# Antibody Fv variants against a bacterial GIY-YIG domain-containing protein

The target is a bacterial GIY-YIG domain-containing protein: MAAEAAPVAAKGARRPREKRHHHHVYVVELADQVWNEPRFRKANPDYRLGMPFVYVGMTGLDPDLRFDKHKAGIQANRFVFDYGLRLLPRLYEVYNPMPYEAAREMEVELAIGLREAGYGVWQA

The starting Fv, with heavy and light chains each numbered sequentially: VH: QVQLQQSGPRLVRPSQTLSLTCAISGDSVSSSESAWSWIRQSPSRGLEWLGRTFYNSQWYNDYAVSVKSRITVNPDTSRNQFTLQLNSVTPEDTALYYCARAGDEIFAGLGAFDYWGQGTLVTVSS VL: QSALTQPASVSGSPGQSITISCTGTSSGVKRIFFVSWYQQHPDKAPKVLLYELKPASSGVSSRFSGSKSGNTASLTISGLQAEDQADYHCSSVGKKQPFVFGGGTKLTVL

This is the structural model for those sequences.
Amino acid sequence: MAAEAAPVAAKGARRPREKRHHHHVYVVELADQVWNEPRFRKANPDYRLGMPFVYVGMTGLDPDLRFDKHKAGIQANRFVFDYGLRLLPRLYEVYNPMPYEAAREMEVELAIGLREAGYGVWQA
Amino acid sequence: QVQLQQSGPRLVRPSQTLSLTCAISGDSVSSSESAWSWIRQSPSRGLEWLGRTFYNSQWYNDYAVSVKSRITVNPDTSRNQFTLQLNSVTPEDTALYYCARAGDEIFAGLGAFDYWGQGTLVTVSS
Amino acid sequence: QSALTQPASVSGSPGQSITISCTGTSSGVKRIFFVSWYQQHPDKAPKVLLYELKPASSGVSSRFSGSKSGNTASLTISGLQAEDQADYHCSSVGKKQPFVFGGGTKLTVL
């Protein structure tokens, strides 16, 4: 941080990036049947036919581990549990890792961007 | 490796239909990892995306708002090509027309335009 | 007019760095995402340089880099060379259609 970083040179023995940059955004592909859910359709008034359906989330875990927990029903989002097919790393890997607050912001921004592109999106 | 070869008339009269063809080699028009677009360029408007066709379990089309009432883009899987038809042309449709492939950087053909045809200058004039 | 705004022209001397901006308009794009950049030499088709801040292929020089902040994406060319003289175009997903382009920027190398 800038204030503590006036002597920013106090970096030393620690790996500041690891401590600050351990959060991830991720995107899960959802099965087409998710469109049968009224809540999902209501959240996606601008959906464009032929576009994928996805879930956008954030985690302090490796996205692969977080996805596995979803599919096992552990602290799971219902759409990911019921409809989740796979991670789509090409949509998010360029942004990871990042600090917690940045990941929270990116989760929202990525969901907006995907909706603008015509995707059906559920955001955590 | 992927190549796009354009063909079609270079002079079209007002009120007629502009028709262009883009032949594909090194990829398939029906690949679910690609989308096939027409883009035109003029000095006054720069690059202008017109429309696309792509396959994802079935065929879909998207068209630019400015031309959607006049445009059709169709695949031809037997000849591995896709076509542009732009109806009721006016001199404002005079432009250099390109076909292009959108890659698979993100799903549904929303990647970069990584391969382009050679361009066809189409003049709309009496 | 364009959904994305670019400066009409920029110039620089060999060895310098230059930056070309691409900004969404309120009528076109609220948030600029999935940005691509193209280089176009005279009488040639556009050639993709970047997609979402990364080189679109291994053949793209590391002198080209991308960034974005808010509703603006930027292309930076470092170590400017004579062959960089060309038109540069940005593209983004659009509000009512999959793709929109900026108006283009003519780069002159002095």

Every structure and outcome here is predicted, and none comes from measurement.

## Heavy CDR3 and its neighbours

Q: Heavy D104 forms a salt bridge with target R90, while light K30 has no stable contact. Do heavy D104E and light K30Y reduce predicted binding?

A: Yes, sharply, so the starting design stays the parent. The variant cannot be placed reliably on the target, leaving no contacts to explain the loss.

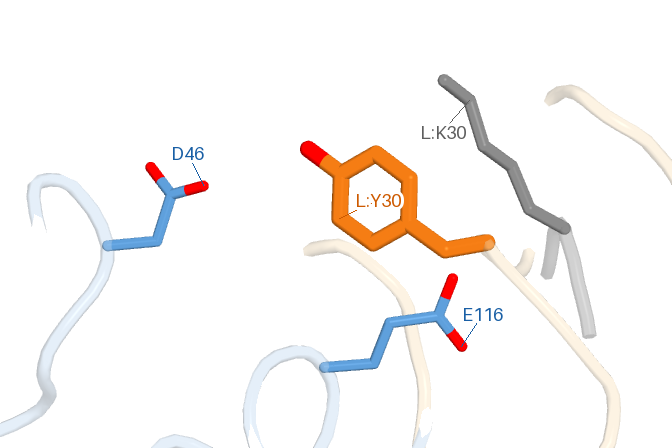
Light K30Y overlaid on the parent's pose near target D46 and E116, with the old side chain gray, the new one orange and target residues blue. These views use one predicted model apiece and draw its polar contacts as dashes; a bond that most other predictions lack is treated as absent in the text.

Q: Heavy I106 grazes target R90 and Y119, and light E52 hydrogen-bonds to target Y95. Would I regret ordering heavy I106L with light E52Q?

A: Not really; predicted binding is about the same, and the parent stays. The leucine rests against target L88 and L91, and the glutamine bonds to the target R90 backbone, without net benefit.

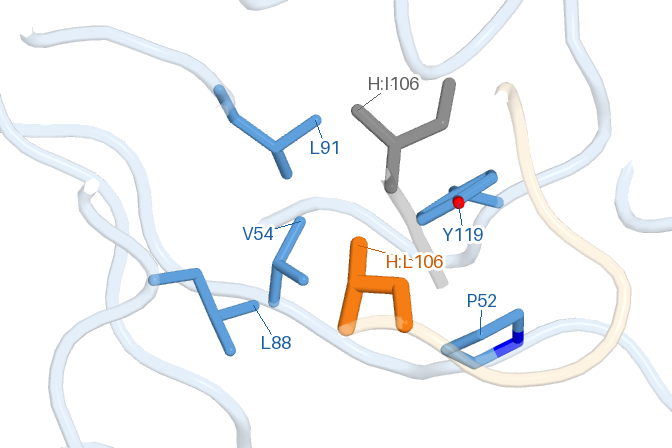
Heavy I106L near target L88, L91 and Y119, with the parent overlaid on the variant's pose.

Q: Heavy I106 touches the target only lightly, and heavy G109 has no lasting contact. Does the heavy I106P, G109Y variant weaken or strengthen the association?

A: It greatly strengthens the modelled association and becomes the parent. The proline packs against target R90 and L91, and its backbone hydrogen-bonds to target Y119. The tyrosine covers target M51, P52 and Y119. A stiffer loop and more buried nonpolar surface may both contribute.

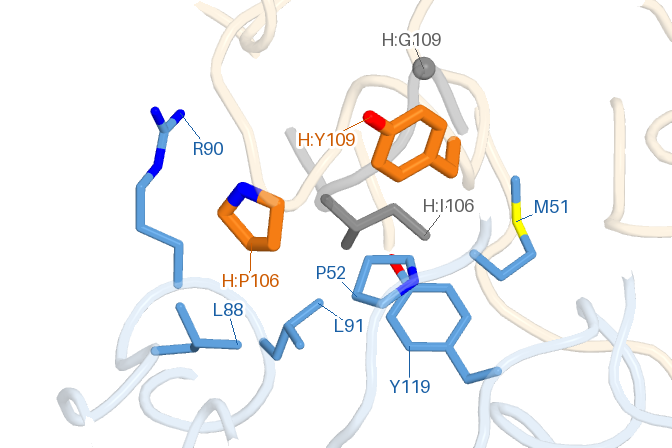
Heavy I106P and G109Y with target M51, P52, R90, L91 and Y119.

Q: Heavy E105 now sits near target E29, another negative charge, while heavy A112 makes no regular contact. Do heavy E105Y and A112L reduce affinity?

A: No, they raise predicted affinity, and both carry forward. The tyrosine hydrogen-bonds to target E29 and lies against target P52 and L88, while the leucine finds no stable partner. Relief of charge repulsion is a plausible reason, though neither mutation is tested alone.

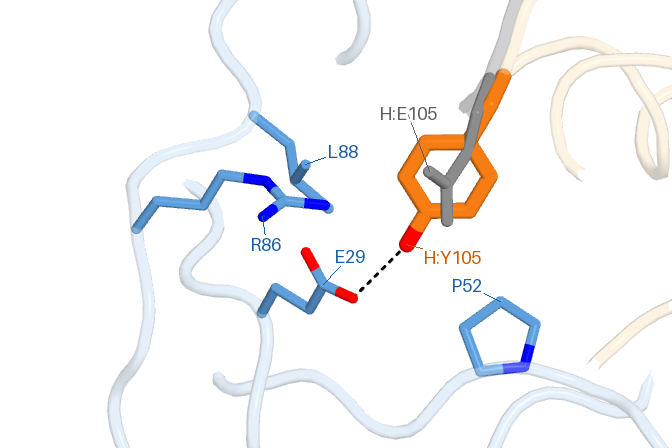
Heavy E105Y among target E29, P52, R86 and L88.

## Heavy CDR2, heavy CDR3 and the light loops

Q: Heavy Y60 lies against target L49 and G50, and heavy D104 pairs with target R90. Heavy Y60G with D104L would impair recognition. True?

A: True; predicted recognition suffers badly, and neither is kept. The glycine loses the ring's packing, and the leucine touches target R90 without balancing its charge. Either loss could matter, and other contacts also disappear, including heavy F54 against target M51.

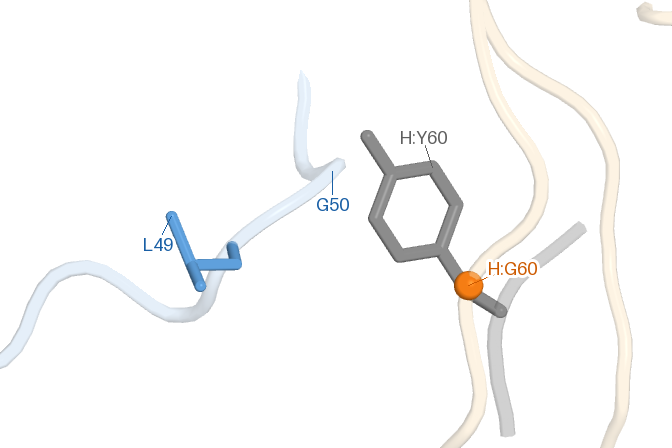
Heavy Y60G beside target L49 and G50.

Q: Light F33 rests on target I112, G113 and E116, while light Q97 brushes target R48. Do light F33R and Q97R reduce binding?

A: Yes, computed binding falls, so the parent stands. Light R33 keeps that packing and adds salt bridges to target E109 and E116, but light R97 has no stable contact, and light K95 stops packing against target E116. The new bridges may not repay the cost of stripping water from the charges.

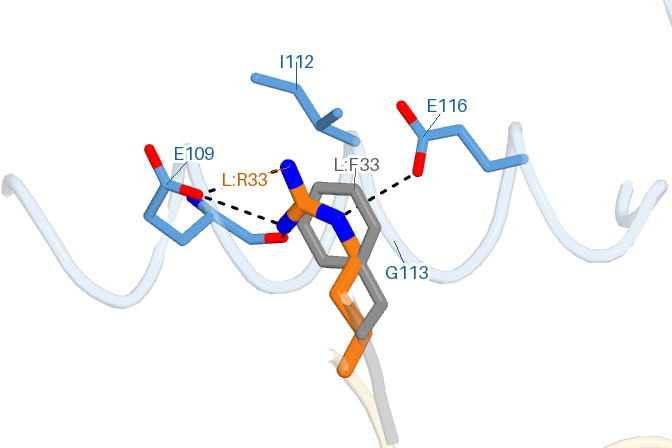
Light F33R with target E109, I112, G113 and E116.

Q: Heavy Y105 contacts target E29, P52 and L88, while light G94 skims target R48 and E116. Is heavy Y105R with light G94S an order I'd regret?

A: Not really; expected binding hardly moves, and the parent is retained. The arginine only grazes target E29 and D32, and the serine sits much as the glycine does. This suggests that avoiding a negative charge at heavy 105 matters more than having a ring.

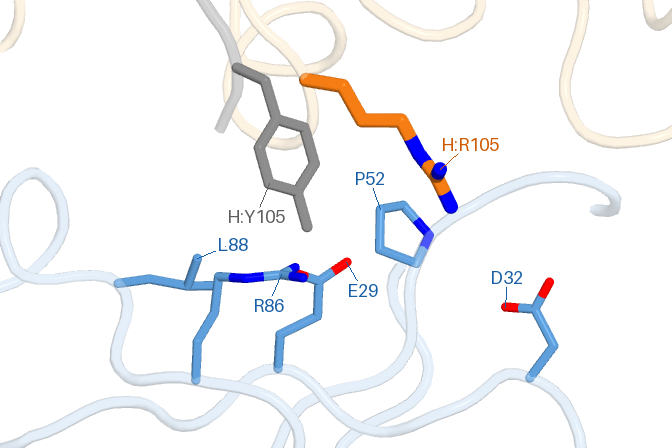
Heavy Y105R near target E29, D32, P52 and L88.

Q: Heavy N56 hydrogen-bonds to the target G50 backbone, and heavy D104 bridges to target R90. Do heavy N56I and D104E weaken or strengthen the association?

A: They severely weaken the predicted association and are dropped. Both new residues make only glancing contact with those partners. Isoleucine's side chain cannot hydrogen-bond, and glutamate's extra carbon may misplace its charge.

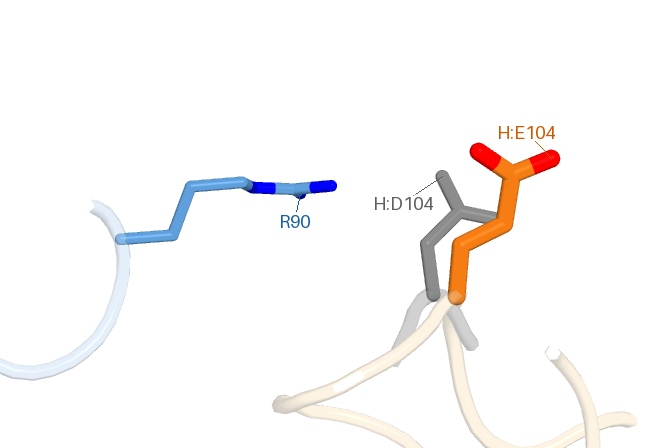
Heavy D104E beside target R90.

Q: Light E52 hydrogen-bonds to target Y95, and light G94 just reaches target R48 and E116. Do light E52L and G94T lower affinity?

A: No, computed affinity rises, making this the parent. The leucine only brushes target R90 and Y95, but the threonine's backbone hydrogen-bonds to target R48. Heavy D62 gains packing against target R48, and light F33 trades target I112 and E116 for Y95. The benefit may come from these adjustments together.

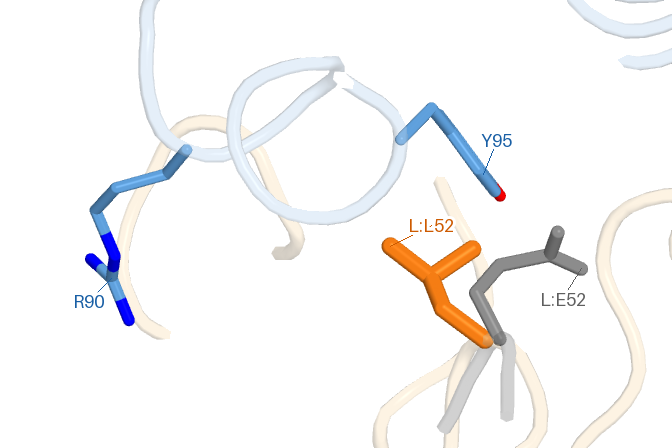
Light E52L near target R90 and Y95.

## Contacts with the target's helices and its R48 loop

Q: Heavy L110 packs against target L114 and Y119. Light K95 forms salt bridges with target D46 and E116. Is it true that heavy L110M with light K95W would impair recognition?

A: True, modelled recognition is much poorer, and the parent stays. The methionine meets target L91 and Y119. The tryptophan makes several backbone-mediated hydrogen bonds but no salt bridge. Losing the positive charge between two target acids probably hurts, though the methionine may share responsibility.

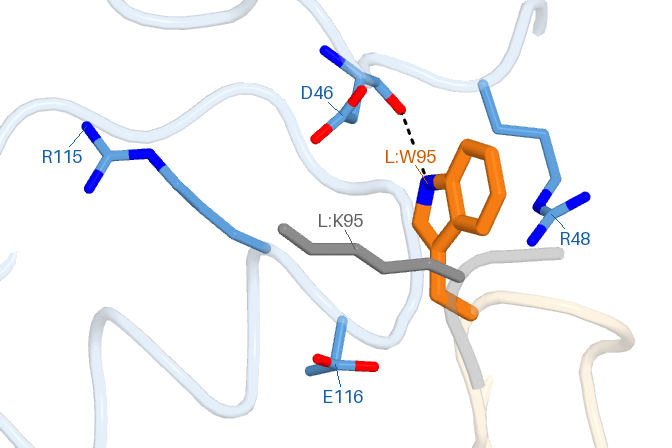
Light K95W among target D46, R48, R115 and E116.

Q: Heavy F107 lies on target R90 and L91, and light F33 spans target Y95, M106, E109, L110 and G113. Do heavy F107L and light F33N reduce binding?

A: No, predicted binding roughly holds, though neither is adopted. The leucine still meets target R90, while the asparagine keeps target G113 and hydrogen-bonds to target E116. That bond and new packing nearby, such as light F34 against target L110, may offset the missing rings.

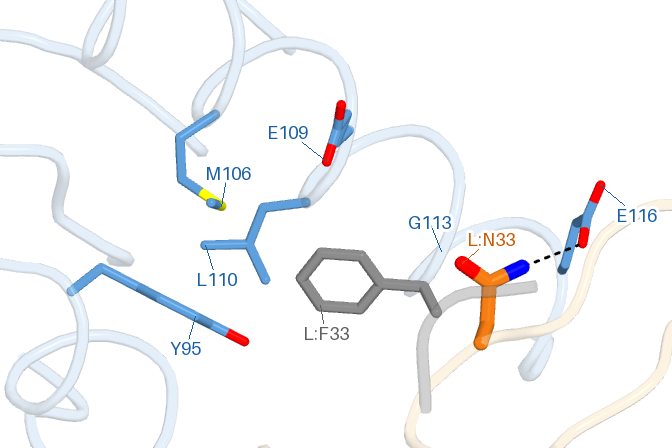
Light F33N with target Y95, M106, E109, L110, G113 and E116.

Q: Heavy R52 sits near the like charge of target R48, and heavy D104 now only grazes target R90. Would I be sorry to order heavy R52M with D104E?

A: Probably; predicted binding worsens, so the parent remains. The methionine has no stable contact, the glutamate still only grazes target R90, and heavy Y105 loses its backbone bond to that residue. Any relief from repulsion seems outweighed, perhaps because heavy D104E unsettles the loop.

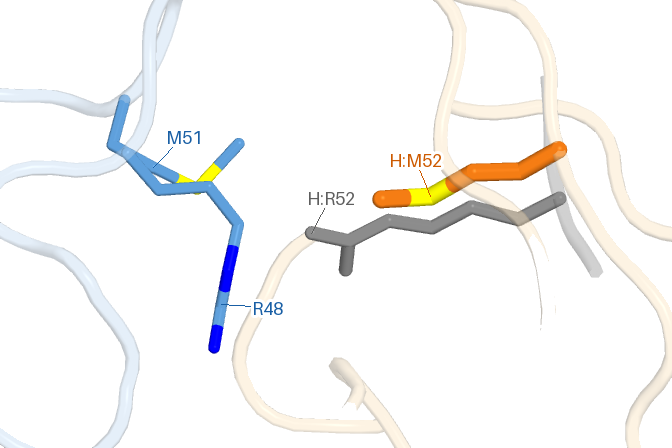
Heavy R52M near target R48 and M51.

Q: Heavy F54 covers target G50 and M51, and light K95 bridges target D46 and E116. Does heavy F54H with light K95T weaken or strengthen the association?

A: It greatly weakens the computed association and is set aside. The histidine makes no lasting contact. The threonine keeps a backbone bond to target R48 and packing against target E116, but both salt bridges go. Lost nonpolar contact and lost charge pairing are both plausible causes.

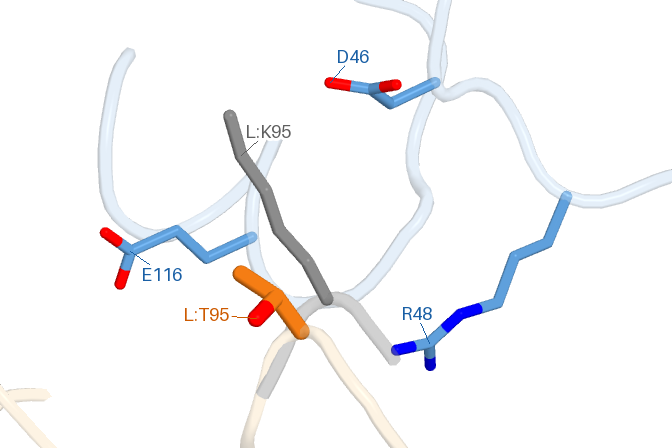
Light K95T with target D46, R48 and E116.

Q: Heavy Y60 rests on target L49 and G50, and light V93 on target E116 and A117. Do heavy Y60T and light V93K reduce affinity?

A: Yes, predicted affinity drops steeply, and the parent is kept. The Fv docks differently, with the threonine against target R48 and the lysine bridging to target E116. The shift suggests that one or both fit the original arrangement poorly.

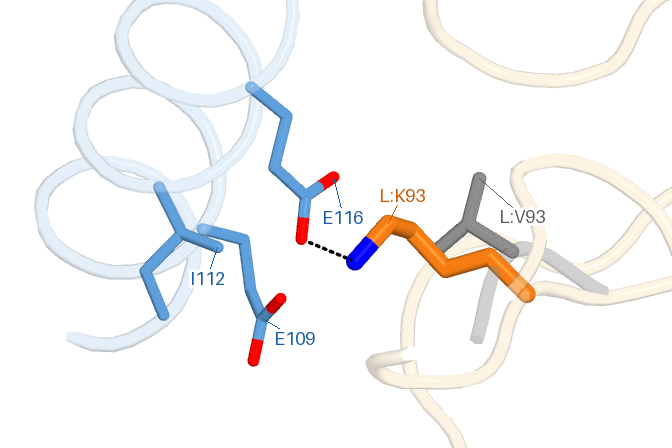
Light V93K near target E109, I112 and E116, with the parent overlaid on the variant's pose.

Q: Light R31 leans on target I112, and light F34 on target G113 and L114. Light R31E with F34I would impair recognition. True?

A: True, predicted recognition declines, and neither carries forward. The isoleucine keeps the same partners, but the glutamate only skims target I112 and E116, and heavy D62 stops packing against target R48. A negative charge may suit this acidic helix poorly, although the lost ring could also count.

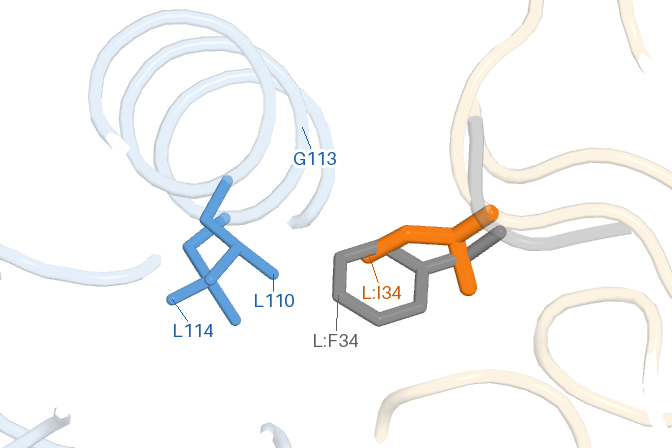
Light F34I beside target L110, G113 and L114.

## The whole interface

The best design overall carries heavy E105Y, I106P, G109Y and A112L with light E52L and G94T, and is predicted to bind far better than the start.

Its sequence: VH: QVQLQQSGPRLVRPSQTLSLTCAISGDSVSSSESAWSWIRQSPSRGLEWLGRTFYNSQWYNDYAVSVKSRITVNPDTSRNQFTLQLNSVTPEDTALYYCARAGDYPFAYLGLFDYWGQGTLVTVSS VL: QSALTQPASVSGSPGQSITISCTGTSSGVKRIFFVSWYQQHPDKAPKVLLYLLKPASSGVSSRFSGSKSGNTASLTISGLQAEDQADYHCSSVTKKQPFVFGGGTKLTVL

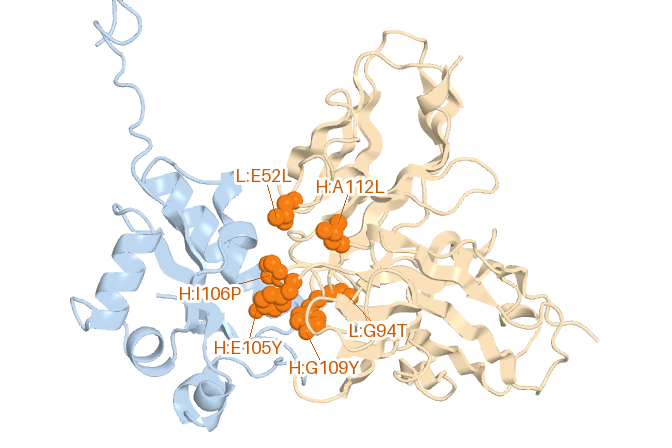
The final complex, with the target pale blue, the binder pale orange and side chains that differ from the start as orange spheres.

Because the mutations come in pairs, preferences at single positions are inferences. In heavy CDR3, the predictions favor proline at 106, tyrosine at 109 and leucine at 110, covering the largely nonpolar patch formed by target M51, P52, L91, L114 and Y119. Heavy 105 accepts tyrosine or arginine near target E29, and heavy 104 is best left as aspartate.

Along target L49 to M51, they favor aromatic rings at heavy 54 and 60 and a hydrogen-bonding asparagine at heavy 56. In the light chain, they favor lysine at 95 between target D46 and E116, a small nonpolar residue at 93, leucine at 52 together with threonine at 94, and keeping light R31 and F34. Heavy 107 and light 33 appear more tolerant, accepting leucine and asparagine together.

The predictions argue against placing acids near target E29 or E116, stripping the heavy CDR2 contacts, or removing the charge at light 95. Extra salt bridges are no guarantee either, since the variants that add them at light 33 and 93 both have poorer predicted binding.